Mutating a minibinder against a bacterial aromatic oxygenase small subunit

The target is the small subunit of a bacterial aromatic oxygenase.

Target sequence: MPNIPLTIELKSEVEQLLNSYVQCIDDDDLEHWPDFFTEDCLYQIIPRENHEIGLPTAVIWCDSRGMLADRVTALRHANVYQVQWYRHIISNPMISTEDGETFHVQSNYAVFKTCNDGESSVYNVGRYVDEIVRDEGVLKFKKRSAIYDTHRITTLMVIPI

Starting binder sequence: SEEKLELTREFFQQMLDLFNEGEVSKAEALDFFRQNARMGRKGGDEDFLKIAQEMIRKVEAAQ

Predicted complex (target, then binder):
């Protein structure tokens, strides 16, 4: 099916969703993070090499809004009291649709972490591959895959990406 | 395919090694393997699911 042209208004609305999502995480407003997803969604974090060869393994795999909420609850009950700040930088998205209802979106991301010692370092770098839909008039993620640039597990992803 | 299953074992072994080396907690390792078991079950991939379940048993049996 050929792609349907996008309006400026739709592109702006998608960009606002992407920016609001990363700002929510970076502001430590994680209790609202699951609200960006449809109830029956998929959120996953996959190593780039695994994705490229079709290996189904995931570092994080949540297939419902409830599982996302459970992840936030688990994070809030962990006994880690180190000051850490996160900052997402995201590219302009590439957006397409074949039906005007499901929007396929890709964007690059880099997440930086700043620890108590004041050192900022790369926490995670990769690409978002998204399916975005309207859910009761509001754009939400039906699927968000963070495909990060690595060939091995080097750290656990405890905070959402 | 058998090639993908072997790569799966290698990937899961990375997590098991981190757990055995004390780099990740028991709870974190179980969360990782249980998420993959859930994915395999939902996808109907019985061989993948068996590998994930094997890893869960290894982590559960550890001190």
């Amino acid at each position: 099916m050929p792609n349907i042209p996008l309006t400026i208004e739709l592109k702006s609305e998608v960009e606002q969703l992407l920016n609001s999502y990363v700002q929510c995480i970076d502001d430590d407003d994680l209790e609202h993070w699951p609200d960006f997803f449809t109830e029956d969604c998929l959120y996953q974090i996959i190593p780039r090499e695994n994705h490229e060869i079709g290996l189904p393994t995931a570092v994080i795999w949540c297939d419902s809004r409830g599982m996302l909420a459970d992840r936030v609850t688990a994070l809030r009950h962990a006994n880690v009291y180190q000051v850490q700040w996160y900052r997402h930088i995201i590219s302009n998205p590439m957006i397409s649709t074949e039906d005007g209802e499901t929007f396929h979106v890709q964007s690059n991301y880099a997440v930086f972490k700043t620890c108590n010692d004041g050192e900022s370092s790369v926490y995670n770098v990769g690409r978002y591959v998204d399916e975005i839909v309207r859910d009761e008039g509001v754009l939400k993620f039906k699927k968000r895959s963070a495909i990060y640039d690595t060939h091995r597990i080097t750290t656990l992803m405890v905070i959402p990406i | 395919s058998e090639e993908k299953l072997e790569l799966t074992r290698e990937f899961f072994q990375q997590m098991l090694d981190l757990f055995n080396e004390g780099e990740v907690s028991k709870a974190e390792a179980l969360d990782f393997f249980r998420q993959n078991a859930r994915m395999g079950r939902k996808g109907g991939d019985e061989d993948f699911l068996k590998i994930a379940q094997e890893m869960i048993r290894k982590v559960e049996a550890a001190q």

All structures and outcomes here are computed rather than measured, with each effect inferred by comparing predicted interfaces.

Q: In the binder's first helix, L7, F12 and L18 rest against target L55, T57 and I153, respectively. What does L7K+F12I+L18E do?

A: It is predicted to be neutral, so the starting design remains the template, the best design so far. K7 and I12 keep the same partners, while E18 only grazes target I153 and T154. These positions seem tolerant, though opposing effects could cancel.

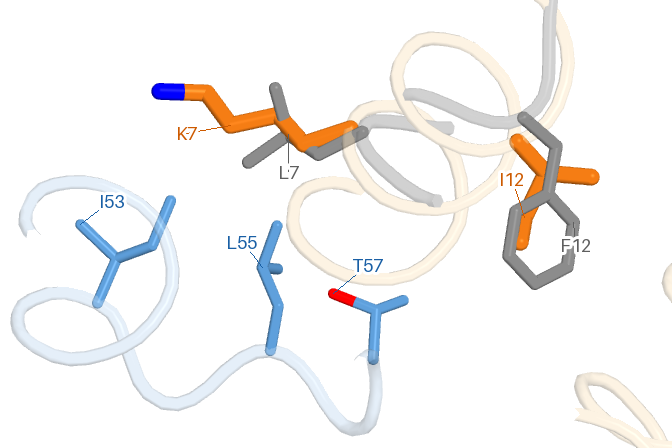
L7K and F12I near target I53, L55 and T57, with old side chains gray, new ones orange and target residues blue. In every panel, a dashed line is a polar contact in that particular model; the text goes by what most predictions agree on, which may be fewer bonds.

Q: Binder F48, in the third helix, lies against target P56 and T57. What happens with F48W?

A: Predicted affinity decreases. W48 touches the same residues, so the contacts do not explain the loss; the larger ring may simply fit less comfortably.

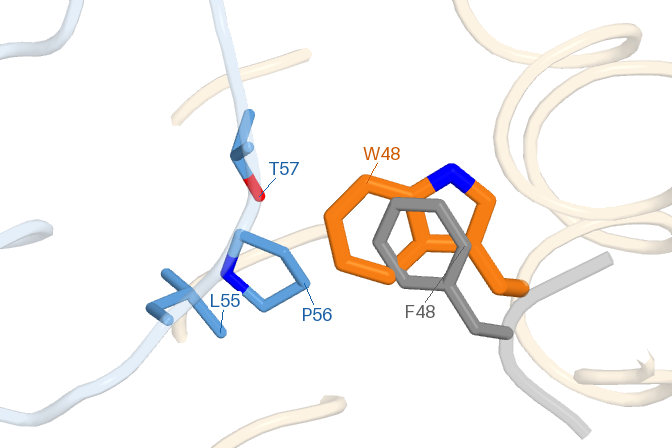
F48W with target L55, P56 and T57.

Q: Binder F11 reaches from the first helix to target P47, N50, T57 and I153. How does F11L fare?

A: The mutant ranks lower. L11 retains only I153, and binder T8 loses target T57. Leucine is still hydrophobic, but probably cannot span the surface that the ring covers.

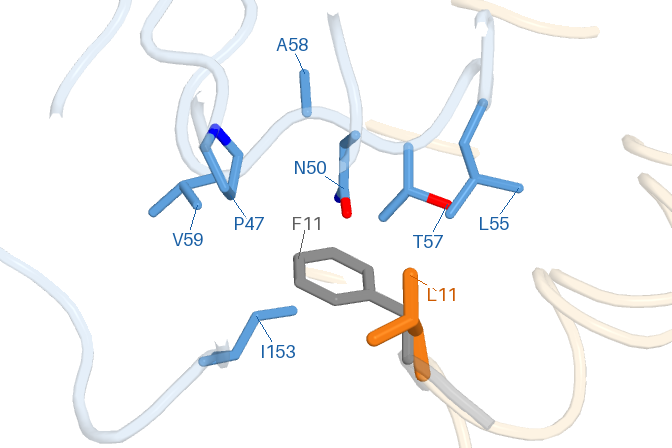
F11L with target P47, N50, L55, T57, A58, V59 and I153.

Q: In the binder's second helix, D31 forms a salt bridge with target R71. G43, in that helix, and D45, in the following loop, have no steady target contact. What about D31R+G43A+D45L?

A: This combination is predicted to be beneficial and becomes the template. L45 now meets target P56, and binder Q14 and Q35 gain hydrogen bonds to the backbone of target H151 and V59, although binder M39 loses target T57. R31 puts a positive charge near target R71, and A43 makes no lasting contact. New hydrophobic contact and a steadier helix may outweigh the lost salt bridge, but no single mutation can be credited.

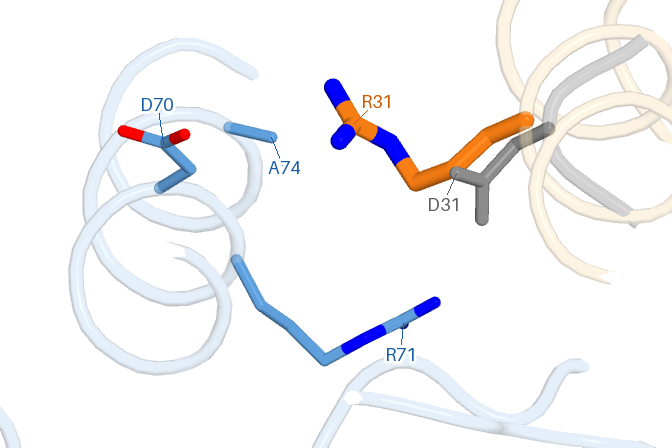
D31R with target D70, R71 and A74.

Q: Binder Q14 hydrogen-bonds to the backbone of target H151 and I153, E28 brushes target L156 and V158, and R31 sits near target R71. What follows from Q14D+E28D+R31K?

A: Predicted affinity falls. D14 keeps the I153 bond and forms a salt bridge with target R152, D28 leans on target L156, and K31 has no steady partner. Meanwhile the binder's first helix gains contacts with target E49 and I53 but loses some with L55 and T57. That apparent shift may cost more than the salt bridge supplies.

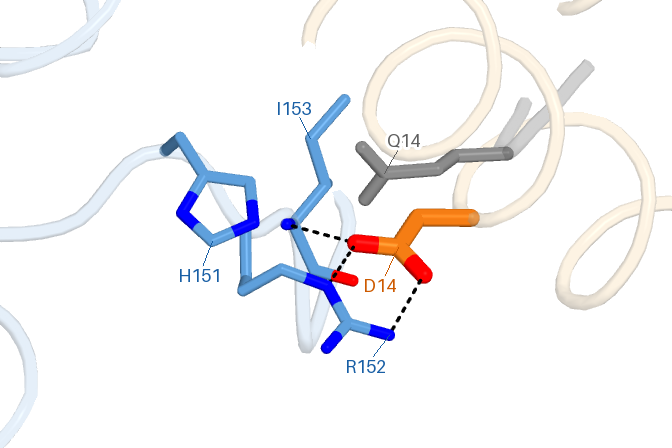
Q14D with target H151, R152 and I153.

Q: Binder L18 contacts target I153, M39 contacts P56 and W61, and F48 contacts P56 and T57. How does L18R+M39D+F48Y rank?

A: Far below the template. The prediction cannot place this binder reliably, so there are no new contacts to interpret. Putting a charge at position 39, against proline and tryptophan, is a plausible cause, but the mutations are not separated.

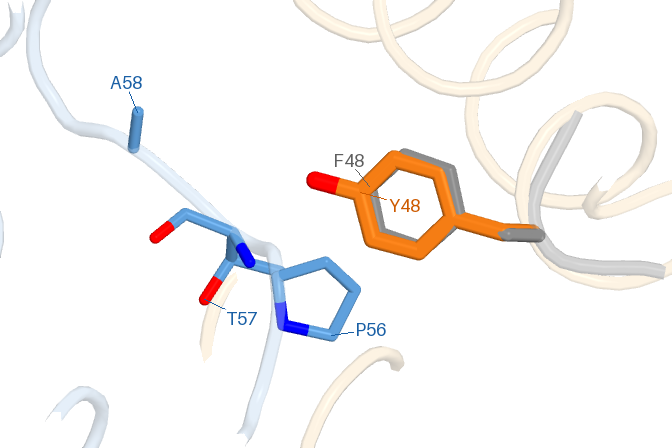
F48Y, with the mutant laid onto the template's pose, beside target P56, T57 and A58.

Q: Binder L18 touches target I153, while the binder's loop residues V24 and L45 touch target L156 and P56. What is the effect of L18E+V24G+L45D?

A: It is predicted to be strongly deleterious. E18 gains a salt bridge with target R152, but G24 and D45 hold no steady contacts. Binder Q14 loses its hydrogen bonds to the target backbone, and F32 loses target I153. Since L18E appeared in a neutral mutant, suspicion falls more on the loss of hydrophobic side chains from the loops.

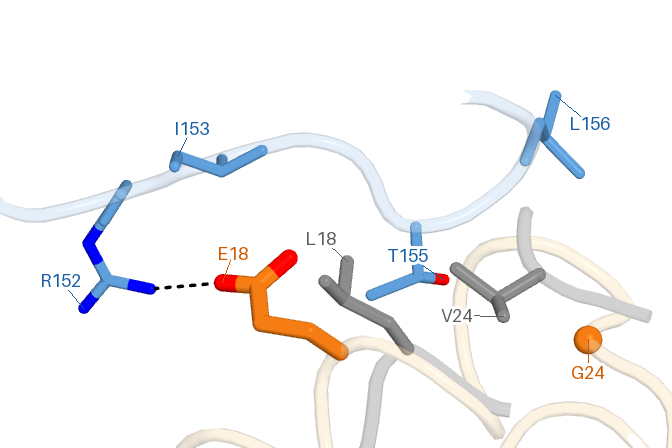
L18E and V24G with target R152, I153, T155 and L156.

Q: Binder G40, in the second helix, makes no steady contact with the target. What does G40M do?

A: Predicted affinity increases greatly, and this mutant becomes the template. M40 itself only skims target P56 and T57. Around it, binder F11 gains target A58 and M39 regains T57, while F48 loses T57. So little direct contact hardly explains the gain. Replacing a flexible glycine may stabilize the helix, and the side chain may help seat its neighbors.

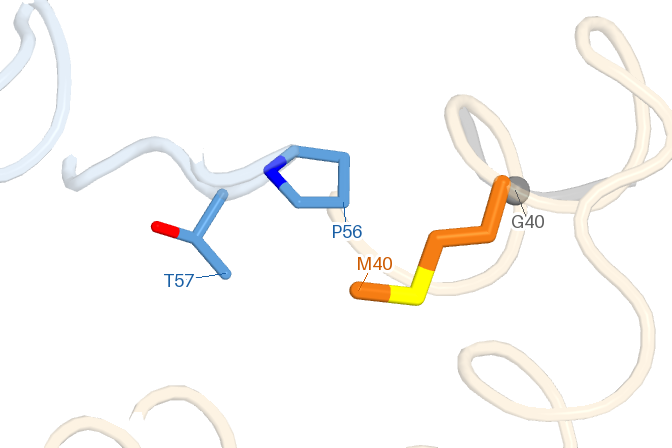
G40M with target P56 and T57.

Q: Binder M15 rests on target I153 and L45 on P56, while R38 lies along target W61 and M67 and forms a salt bridge with D63. Where does M15L+R38E+L45M land?

A: It ranks lower. L15 and M45 keep their partners, but E38 retains only W61. Binder F11 also loses target A58, and Q14 no longer lies against I153. The charge reversal is the likeliest culprit, since glutamate cannot pair with the acidic D63, though it is not tested alone.

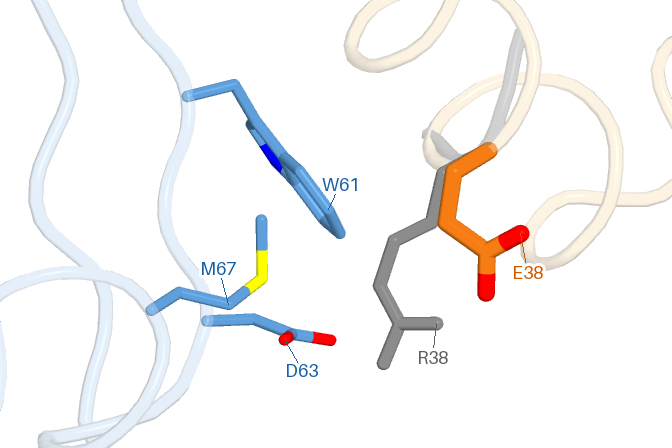
R38E with target W61, D63 and M67.

Q: Binder T8, in the first helix, touches target T57. How does T8M compare?

A: The mutation is predicted to be deleterious. M8 reaches target L55 as well as T57, but binder K4 loses L55 and F11 loses A58. The longer side chain may gain its contact by displacing others.

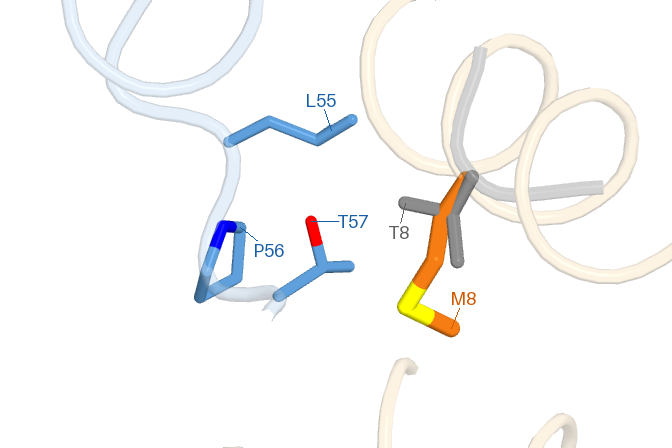
T8M with target L55, P56 and T57.

Q: Binder M39, in the second helix, contacts target T57 and W61. What comes of M39T?

A: Predicted affinity drops sharply. T39 still touches W61 and even hydrogen-bonds to it, but no longer reaches T57. Binder Q35 loses target I60 and its bond to the V59 backbone, and R38 loses W61. Methionine's length seems to support this whole patch.

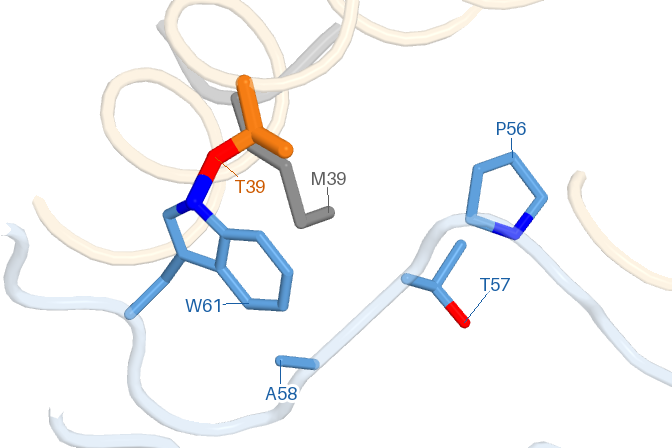
M39T with target P56, T57, A58 and W61.

Q: Binder F11 now contacts target P47, T57, A58, V59 and I153. What happens with F11M?

A: This mutant ranks below the template. M11 keeps only T57 and I153, and binder Q14 and M15 both lose their hold on I153. Together with F11L, this suggests that the site needs a broad aromatic ring, which also helps position its neighbors.

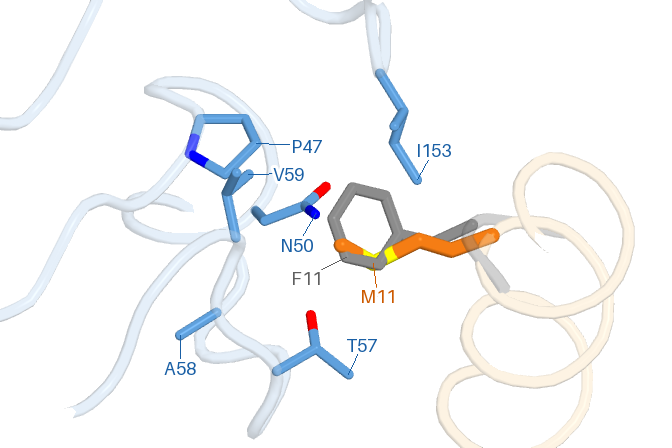
F11M with target P47, N50, T57, A58, V59 and I153.

Q: Binder Q14 and N36 hydrogen-bond to the backbone of target I153 and A58, respectively, and R38 engages target W61, M67 and D63. What about Q14W+N36R+R38N?

A: It is predicted to be severely deleterious, and no trustworthy binding arrangement emerges. The mutant replaces both hydrogen-bonding amides with bulkier groups and removes a charge partner for D63. Any of these could contribute.

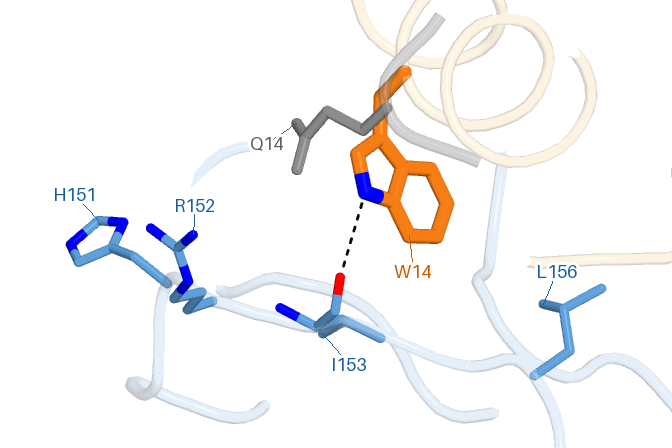
Q14W with target H151, R152, I153 and L156.

Q: Binder N36, in the second helix, bonds to the backbone of target A58. What does N36V do on its own?

A: Predicted affinity decreases. V36 makes only glancing contact with A58, and a new contact between binder E28 and target L156 does not compensate. Valine's side chain cannot hydrogen-bond, which probably leaves that backbone group without a partner.

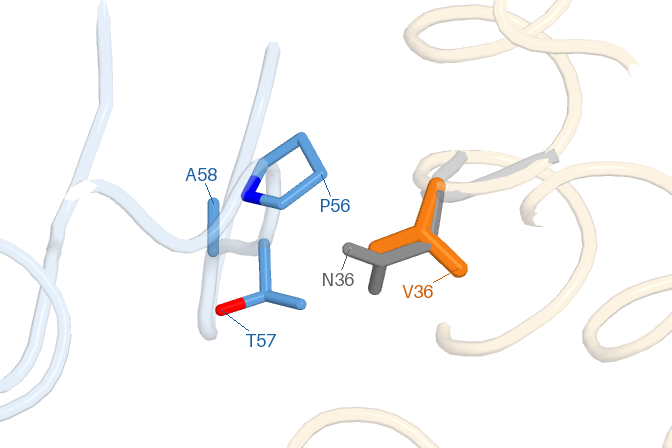
N36V with target P56, T57 and A58.

Q: Binder M39 bridges target T57 and W61. How does M39V fare?

A: It ranks much lower. V39 touches only W61, and binder Q35 and R38 lose the same contacts as with M39T. Since polar threonine and nonpolar valine behave alike, their short, branched shape is the likely problem. Both also suit a helix less well than methionine does.

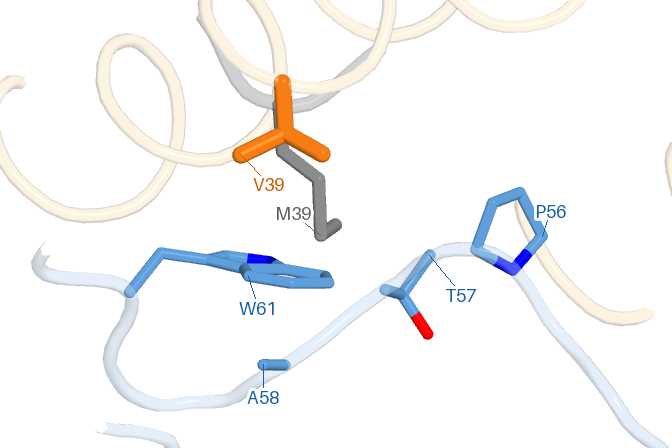
M39V with target P56, T57, A58 and W61.

Q: Binder Q14 bonds to the backbone of target I153, Q35 bonds to that of V59 and W61 while lying against I60 and W61, and M40 lightly touches P56 and T57. What is the result of Q14R+Q35N+M40I?

A: Predicted affinity declines. I40 settles against target P56, but R14 touches I153 without the hydrogen bond, and the shorter N35 keeps only the bond to W61. Binder F32 also loses target I153, and R38 loses M67. The missing backbone bonds may explain the decline, though the individual effects are unresolved.

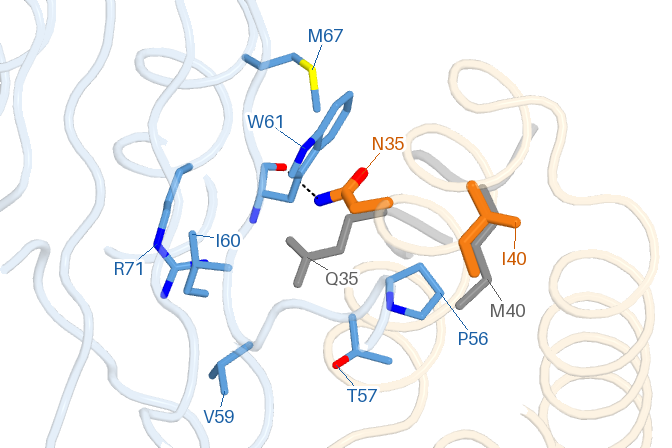
Q35N and M40I with target P56, T57, V59, I60, W61, M67 and R71.

The best design overall carries D31R+G40M+G43A+D45L. It ranks far above the starting binder, and its interface is predicted with confidence.

Final binder sequence: SEEKLELTREFFQQMLDLFNEGEVSKAEALRFFRQNARMMRKAGLEDFLKIAQEMIRKVEAAQ

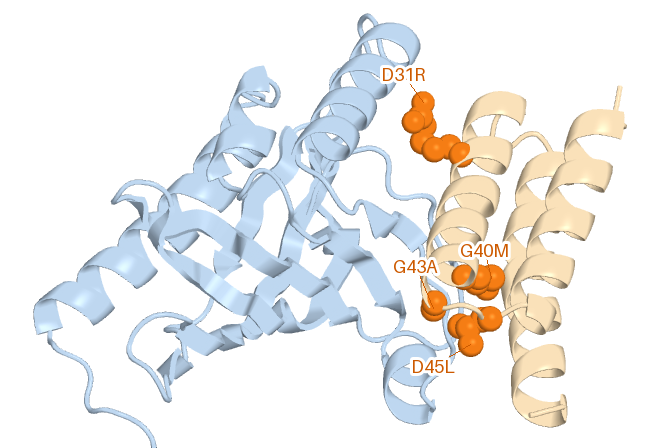
The final complex, with the target pale blue, the binder pale orange and side chains that differ from the start as orange spheres.

What does this target want from a binder? The predictions favor hydrophobic coverage of the target stretch from L55 to W61 and of I153. The clearest preferences are an aromatic ring at binder position 11 and a long, unbranched methionine at 39. Methionine at 40 is far better than glycine, perhaps indirectly. Binder M15 and F32 help cover target I153, while L45 and F48 cover P56.

The predictions also favor amide side chains that reach the target's backbone: binder N36 to A58 and, on evidence from combined mutations, Q14 to I153 and Q35 to V59 and W61. Positive charge at binder 38 and 42 complements target D63. Binder positions 7, 12 and 18 appear more forgiving.

They disfavor leucine or methionine at binder 11, short branched residues at 39, valine at 36, and extra bulk at 8 or 48. Acidic residues at 38 or 45 and glycine at 24 also look risky, though they are tried only in combination. In these models, a new salt bridge or hydrogen bond does not make up for disturbing the surrounding fit.